# Minibinder variants against an IrrE N-terminal-like domain

A lone tryptophan, set in a loop, stands out in a mostly helical site on the target, an IrrE N-terminal-like domain-containing protein from Alphaproteobacteria. The binder is an 86-residue minibinder. All structures and binding outcomes here are predicted by computation, and none is measured.

Target sequence: MKDPMLVIAEYWDRSPVPIEAIIRDVGLDLAFEDLDDSISGYIEKVGETYRIAVNLHHAVTRRRFTAAHELGHYVYHRDLLGNGVGDNRAYRTDGTNRPNPKIRPIHERQANAFAANILMPRHRLIGIENETTECLAERFGVSPAAMRIRLGR

Starting design: MLEETKKRIRKVFAAKGNKELIKLYDYLLKNQDKFSDDEKKELFDLVLKKSLEALKSPSFSMRAKAFIAETVLLPILGDPDGDKIS

Here is the predicted structure of the unmutated complex.
Amino acid sequence: MKDPMLVIAEYWDRSPVPIEAIIRDVGLDLAFEDLDDSISGYIEKVGETYRIAVNLHHAVTRRRFTAAHELGHYVYHRDLLGNGVGDNRAYRTDGTNRPNPKIRPIHERQANAFAANILMPRHRLIGIENETTECLAERFGVSPAAMRIRLGR
Amino acid sequence: MLEETKKRIRKVFAAKGNKELIKLYDYLLKNQDKFSDDEKKELFDLVLKKSLEALKSPSFSMRAKAFIAETVLLPILGDPDGDKIS
């Protein structure tokens, strides 16, 4: 069992942060699936392990953010997934009408914060005032919209 | 209540390990409604300031603490860009 923070730290200064490598080094399965456009992705418990699925029809930058978001649920919320209380597949993070009752809006905000922090680490956003949002978005492998929000532009 | 919470935030980043961070997270999760929006903004700004300072540390444990604090504390206190960034 690998400590997620040790794994993240090994990749944190790379451009772009290799989220797929991080997920695999943590020990999770990552799959790209043919999902309805309204479903960005999910995490599910499969026996004693976890699996992240990401919508293969979404843009590369959106897939990277979704993967990081689901990793956030693994890191901080995995005791709320799966067993006994609810269906491991009924838990969706895309705002469908069948939410996991244990995953609260605060947990979604935390997963989004995790994704932003892993893909656009704040220590790498110092001294970049003269760089365009588009250049930075390409460097970090995120959408210009996501980069703009992170920068407060 | 506000000033005591600010002291706890500073203690999180001064302490070794993550025990104080976990305690503060639990406290804020249970007590967030007892703070006004202005008080939450002050706490948010302090966490962000301390976190940014800690991210510049050569210490891995300090950088990890900053990452965790930003991830779990900021969403309780305000809008850390996560709600709209997805």

Each design applies its swaps to the binder in the best design so far, initially the starting design.

1. E70K+P75M alters binder helix 4, where E70 forms a salt bridge with target R122 and P75 lies against target R109 and Q110. The design ranks far lower, with no reliable binding pose. Lysine probably repels R122, though the methionine may share the blame.

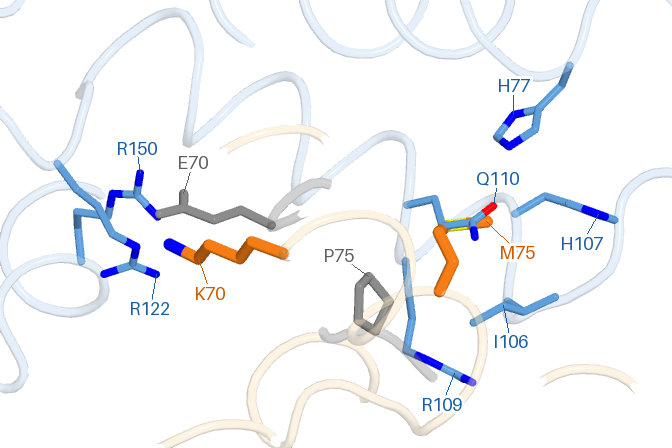
E70K+P75M laid onto the earlier pose near target R109, Q110 and R122, with old side chains gray, new ones orange and target residues blue. In every panel, a dashed line is a polar contact in that particular model; some don't hold up in repeat predictions, and the text doesn't count them.

2. L29G+E70R replaces the same glutamate and a helix 2 leucine with no steady target contact. A much weaker binder is expected, and its placement is uncertain. Positive charge facing target R122 is again a plausible cause, and glycine may also destabilize helix 2.

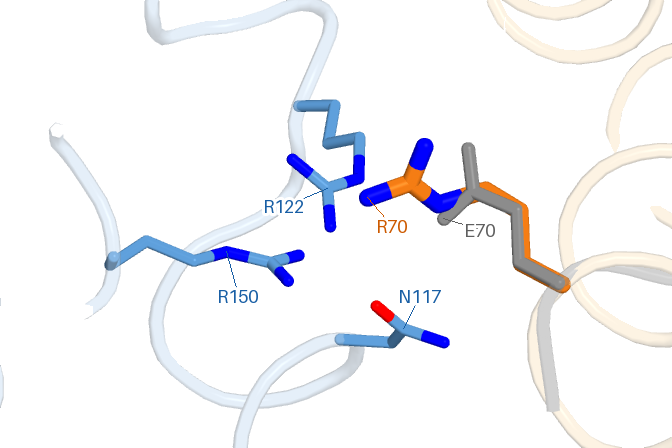
E70R laid onto the earlier pose near target N117, R122 and R150.

3. G82Y+I85V changes the binder's C-terminal loop, where the G82 backbone hydrogen-bonds to target N112 and I85 touches target F65, A146 and I149. It ranks higher, and both swaps carry forward. Y82 rests against target F65, N112, A116 and I149, and V85 against A145, A146 and I149. The ring's added packing probably outweighs binder D81's lost salt bridges to target R122 and R150.

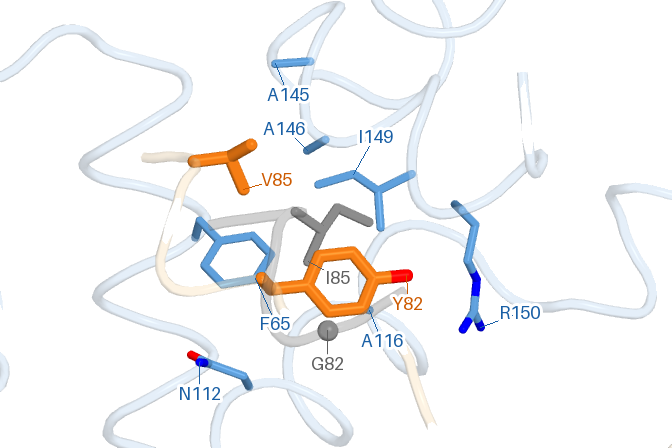
G82Y+I85V near target F65, N112 and I149, with the old binder laid onto the new pose.

4. Y25F+V85I removes a helix 2 hydroxyl, on a tyrosine that hydrogen-bonds to target Q110, and lengthens the valine beside target A145, A146 and I149. Expected to be a stronger binder, this becomes the best design so far. F25 meets target I106, I85 keeps the valine's partners, and binder V72 gains a backbone hydrogen bond to Q110. Either swap could improve the nonpolar fit.

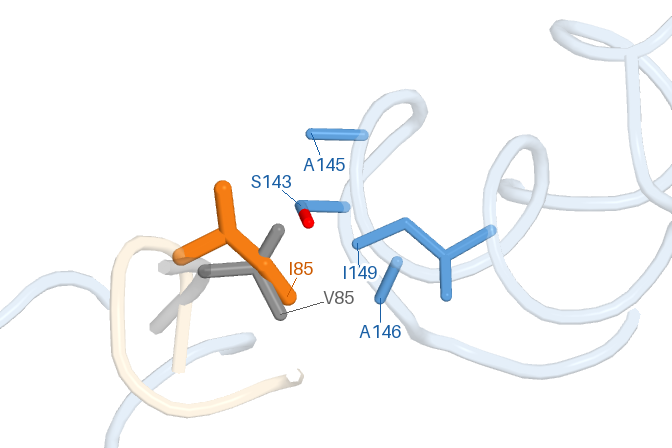
V85I beside target A145, A146 and I149.

5. I68V+Y82G shortens a helix 4 residue touching target Y76 and takes the ring away from target F65, N112, A116 and I149. The pair ranks lower. V68 only grazes Y76, as G82 does I149. Binder D81 regains its salt bridges, which apparently cannot make up for the lost packing.

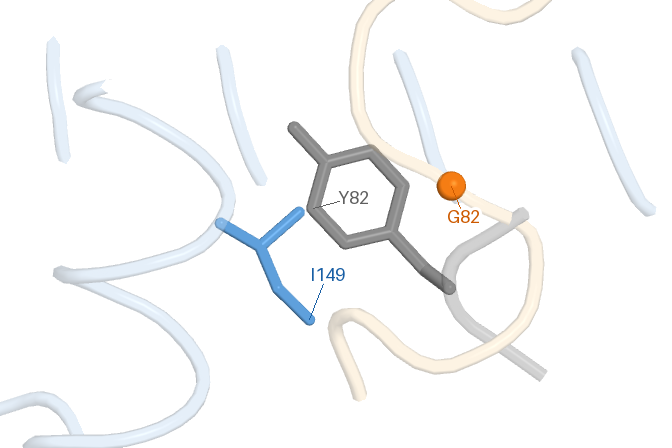
Y82G near target I149, with the old binder laid onto the new pose.

6. F60K+I68V pairs the same shortening with a swap of the helix 4 phenylalanine covering target M5, L6 and A9. A weaker binder is expected. K60 keeps L6 and forms a salt bridge with target E10, while V68 touches target M5 and Y76. The charge pair may be a poor trade for aromatic packing.

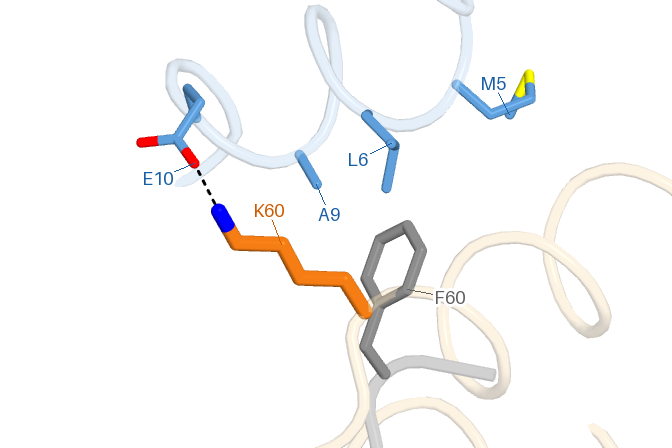
F60K beside target M5, L6, A9 and E10.

7. P75V+D79I replaces a helix 4 proline and a loop aspartate, both with backbone hydrogen bonds to target R109. This design ranks far lower. V75 has no lasting contact, I79 meets target A113, and binder V72 loses its bond to target Q110. Proline's shape, aspartate's polarity or both may help seat the end of the helix.

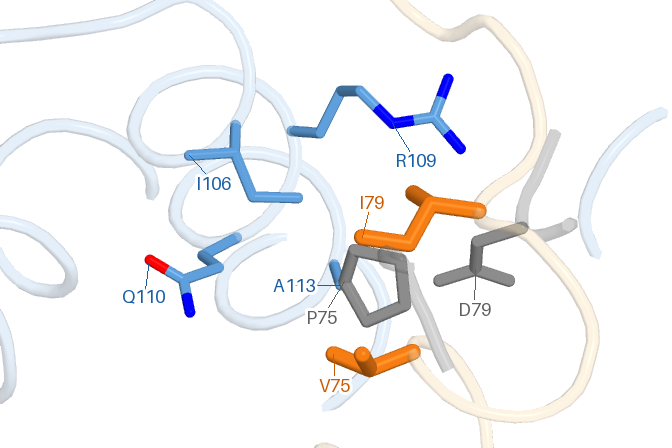
P75V+D79I near target R109, Q110 and A113.

8. L55S+D81Y changes a helix 3 leucine against target H123 and a loop aspartate grazing target I149. The ranking is essentially unchanged, and neither swap is kept. S55 scarcely reaches H123, while Y81 settles against I149, so loss and gain may cancel.

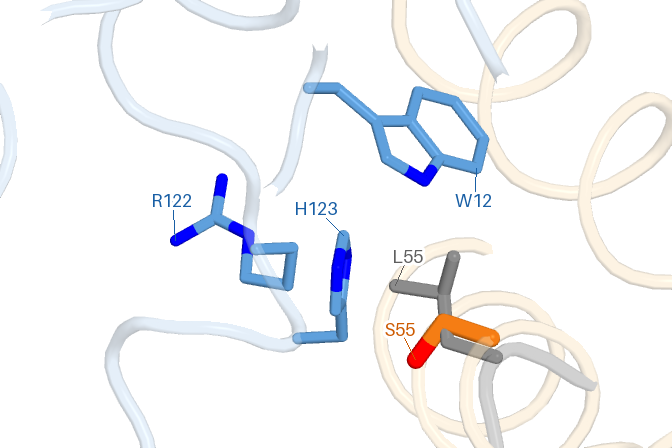
L55S near target W12, R122 and H123.

9. L48F+P80R alters a helix 3 contact with target R122 and a loop contact with target I149. The result is expected to be a much weaker binder. F48 only brushes R122, R80 finds no steady partner, and binder V72 loses target Y76 and Q110. Extra bulk or a looser loop may unseat helix 4.

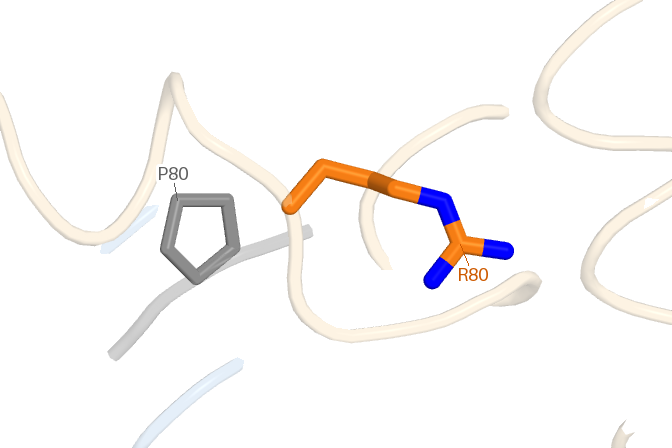
P80R, with the old binder laid onto the new pose and no target residue near enough to draw.

10. A64F+V72T falls in helix 4, where A64 skims target M5 and V72 contacts target Y76 and Q110. It ranks about level and is set aside. F64 engages M5 as binder F60 loses it, and T72 keeps Y76 without the Q110 bond. Contacts seem to be traded rather than added.

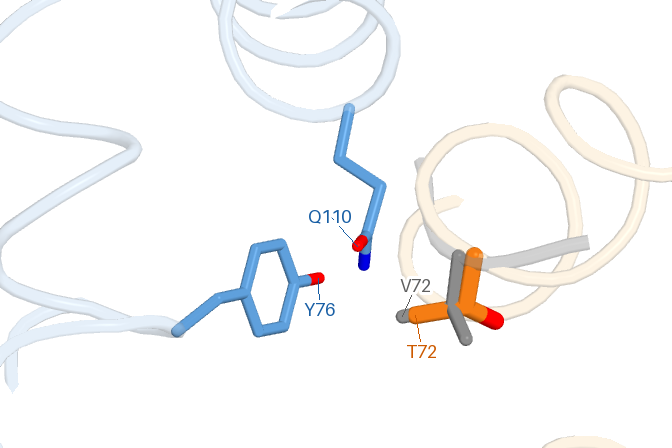
V72T beside target Y76 and Q110.

11. R63E+D81P reverses the charge of a helix 4 residue lying on target W12 and replaces the aspartate grazing target I149. The design ranks far lower and has no dependable pose. Losing arginine's contact with the tryptophan or constraining the loop could each be responsible.

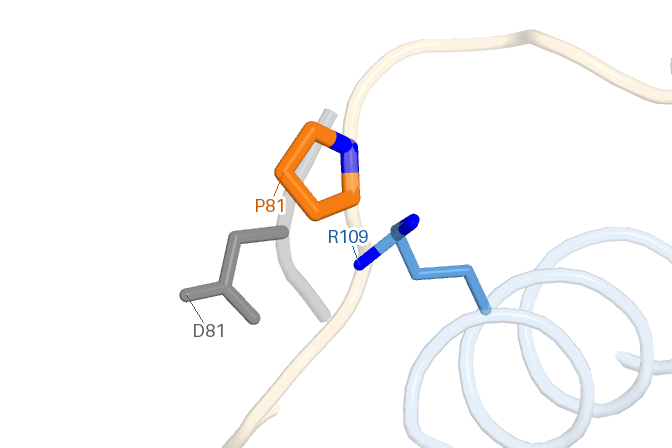
D81P near target R109.

12. F25D+I76K puts charges at F25, which rests on target I106, and at I76 in helix 4, which just reaches it. Much weaker binding is expected. D25 has no steady contact, K76 grazes target Y76, and helix 4 loses hydrogen bonds to target R109, Q110 and N117. Charge probably suits this nonpolar patch poorly.

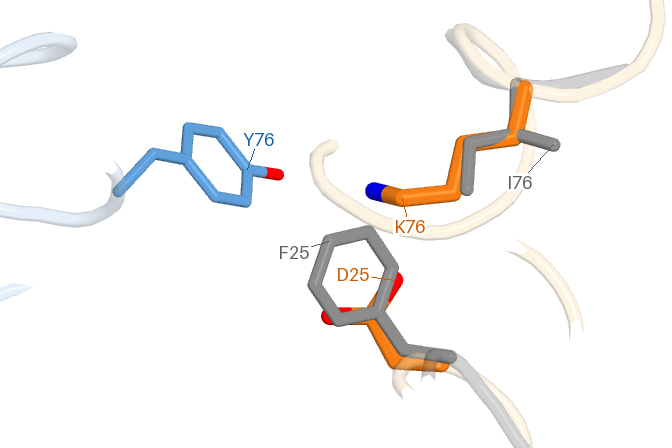
F25D+I76K near target Y76, with the old binder laid onto the new pose.

13. E70D+D83K shortens the acid paired with target R122 and replaces a loop aspartate hydrogen-bonded to target N112. This combination ranks lower. D70 keeps the salt bridge, but K83 only skims target R92 and N112, and binder T71 loses its bond to target N117. Shorter reach or the lost hydrogen bonds may explain the drop.

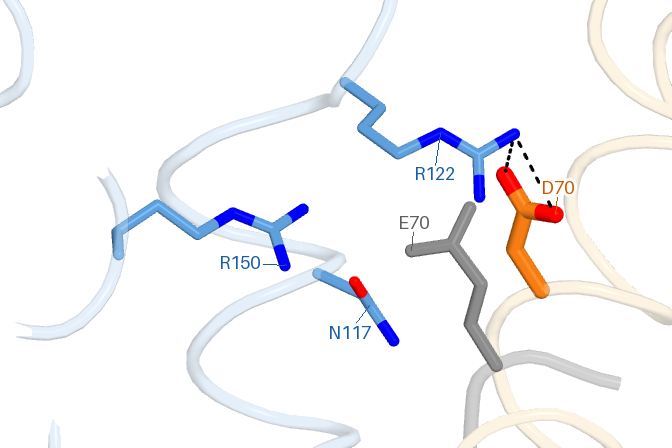
E70D near target N117, R122 and R150.

14. F67A+P75M removes a helix 4 ring nestled among target M5, W12, F114, N117 and I118, along with the proline against target R109 and Q110. A far weaker binder is expected, with no trustworthy pose. Alanine probably leaves a nonpolar gap, though its effect cannot be separated from that of P75M.

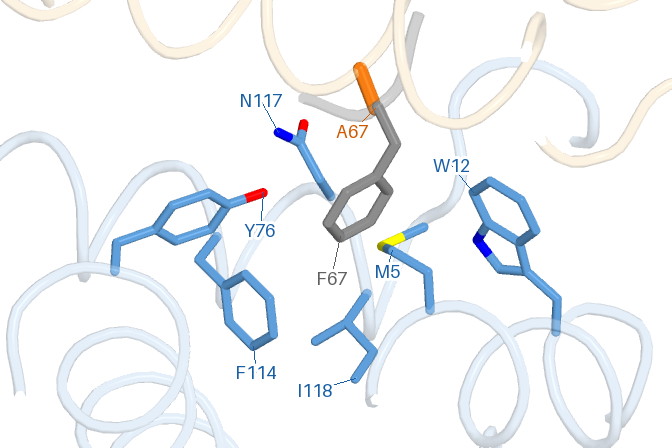
F67A laid onto the earlier pose among target M5, W12, F114 and I118.

15. A66G+I68V trims two helix 4 residues: A66, without steady target contact, and I68, against target Y76. It ranks far higher and becomes the best design so far. The pose shifts, placing V68 against target M5, I8 and A9, binder I22 and F25 against M5, and binder N18 against target L6. G66 still has no steady partner, so contacts do not explain its role. Since I68V also appears in lower-ranking designs, the gain may depend on glycine letting the binder resettle.

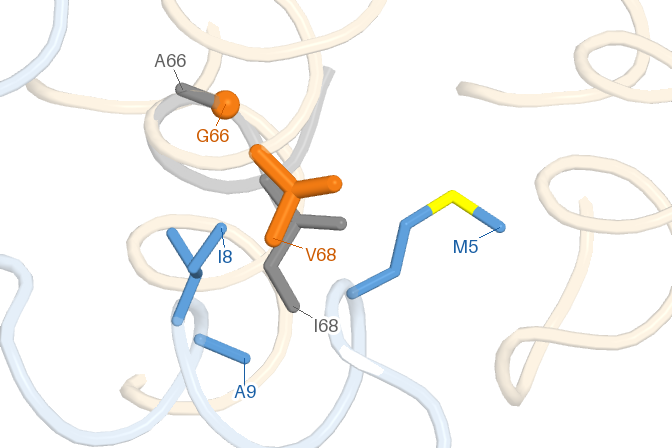
A66G+I68V with target M5, I8 and A9, the old binder laid onto the new pose.

16. F25M+I76W changes F25, now against target M5, V75 and Y76, and I76, also against Y76. The design ranks far lower. The pose moves again: M25 brushes target Q110, W76 meets target I106, and binder N18, I22 and L29 lose their contacts. The fit around Y76 may need the flat ring, the smaller isoleucine or both.

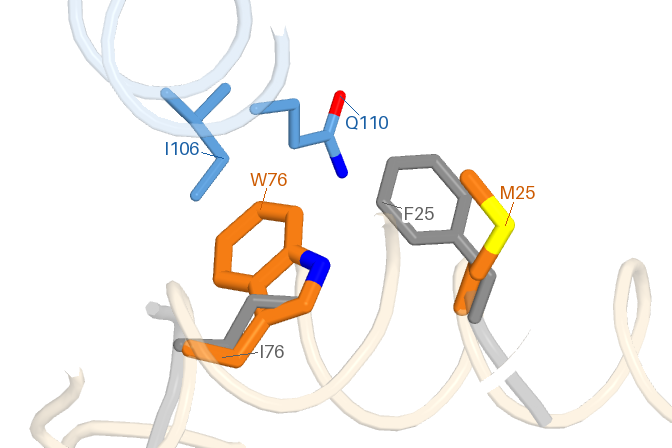
F25M+I76W near target I106 and Q110, with the old binder laid onto the new pose.

17. F44W+D79F enlarges a helix 3 residue grazing target R122 and replaces D79, which now touches target A113, hydrogen-bonds to N117 and forms a salt bridge with R122. It is expected to be a much weaker binder, and no reliable pose emerges. Phenylalanine cannot make those polar bonds, a likely cause, although tryptophan's bulk may contribute.

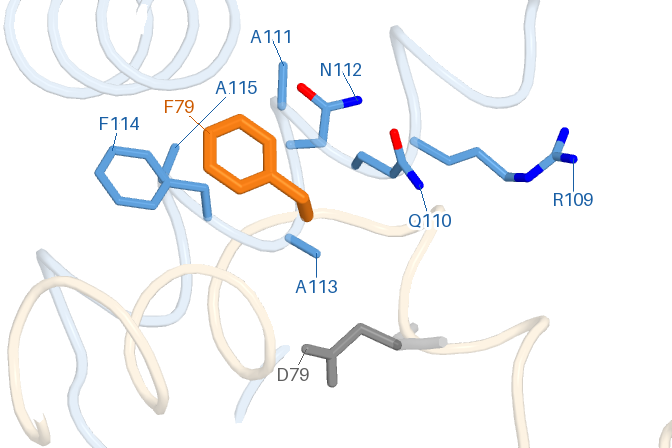
D79F laid onto the earlier pose near target R109, N112 and A113.

Design 15 is the best overall. It carries Y25F+A66G+I68V+G82Y, ranks far higher than the start and has a confidently predicted interface.

Final design: MLEETKKRIRKVFAAKGNKELIKLFDYLLKNQDKFSDDEKKELFDLVLKKSLEALKSPSFSMRAKGFVAETVLLPILGDPDYDKIS

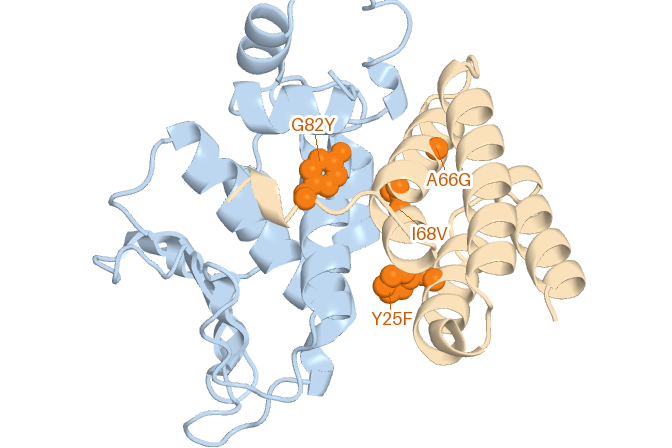
The final complex, with the target pale blue, the binder pale orange and side chains that differ from the start as orange spheres.

The predictions favor a binder with a largely nonpolar helix 4 face: aromatic F67 among target I8, Y11, W12, P121 and H123, F60 and R63 against target W12, and compact V68, together with G66, for the fit at target M5, I8 and A9. Nonpolar F25, P75 and I76 surround target Y76. In the binder's loop, aromatic Y82 and aliphatic I85 cover the patch around target I149. Acidic E70 and D79 engage the region of target N117 and R122, and binder D83 bonds to target N112.

The predictions disfavor positive charge at binder positions 60, 70, 80 and 83, charge at 25 and 76, losing the rings at 67 or 82, replacing P75, and nonpolar residues at 79. Because the swaps come in pairs, each single-position preference remains an inference.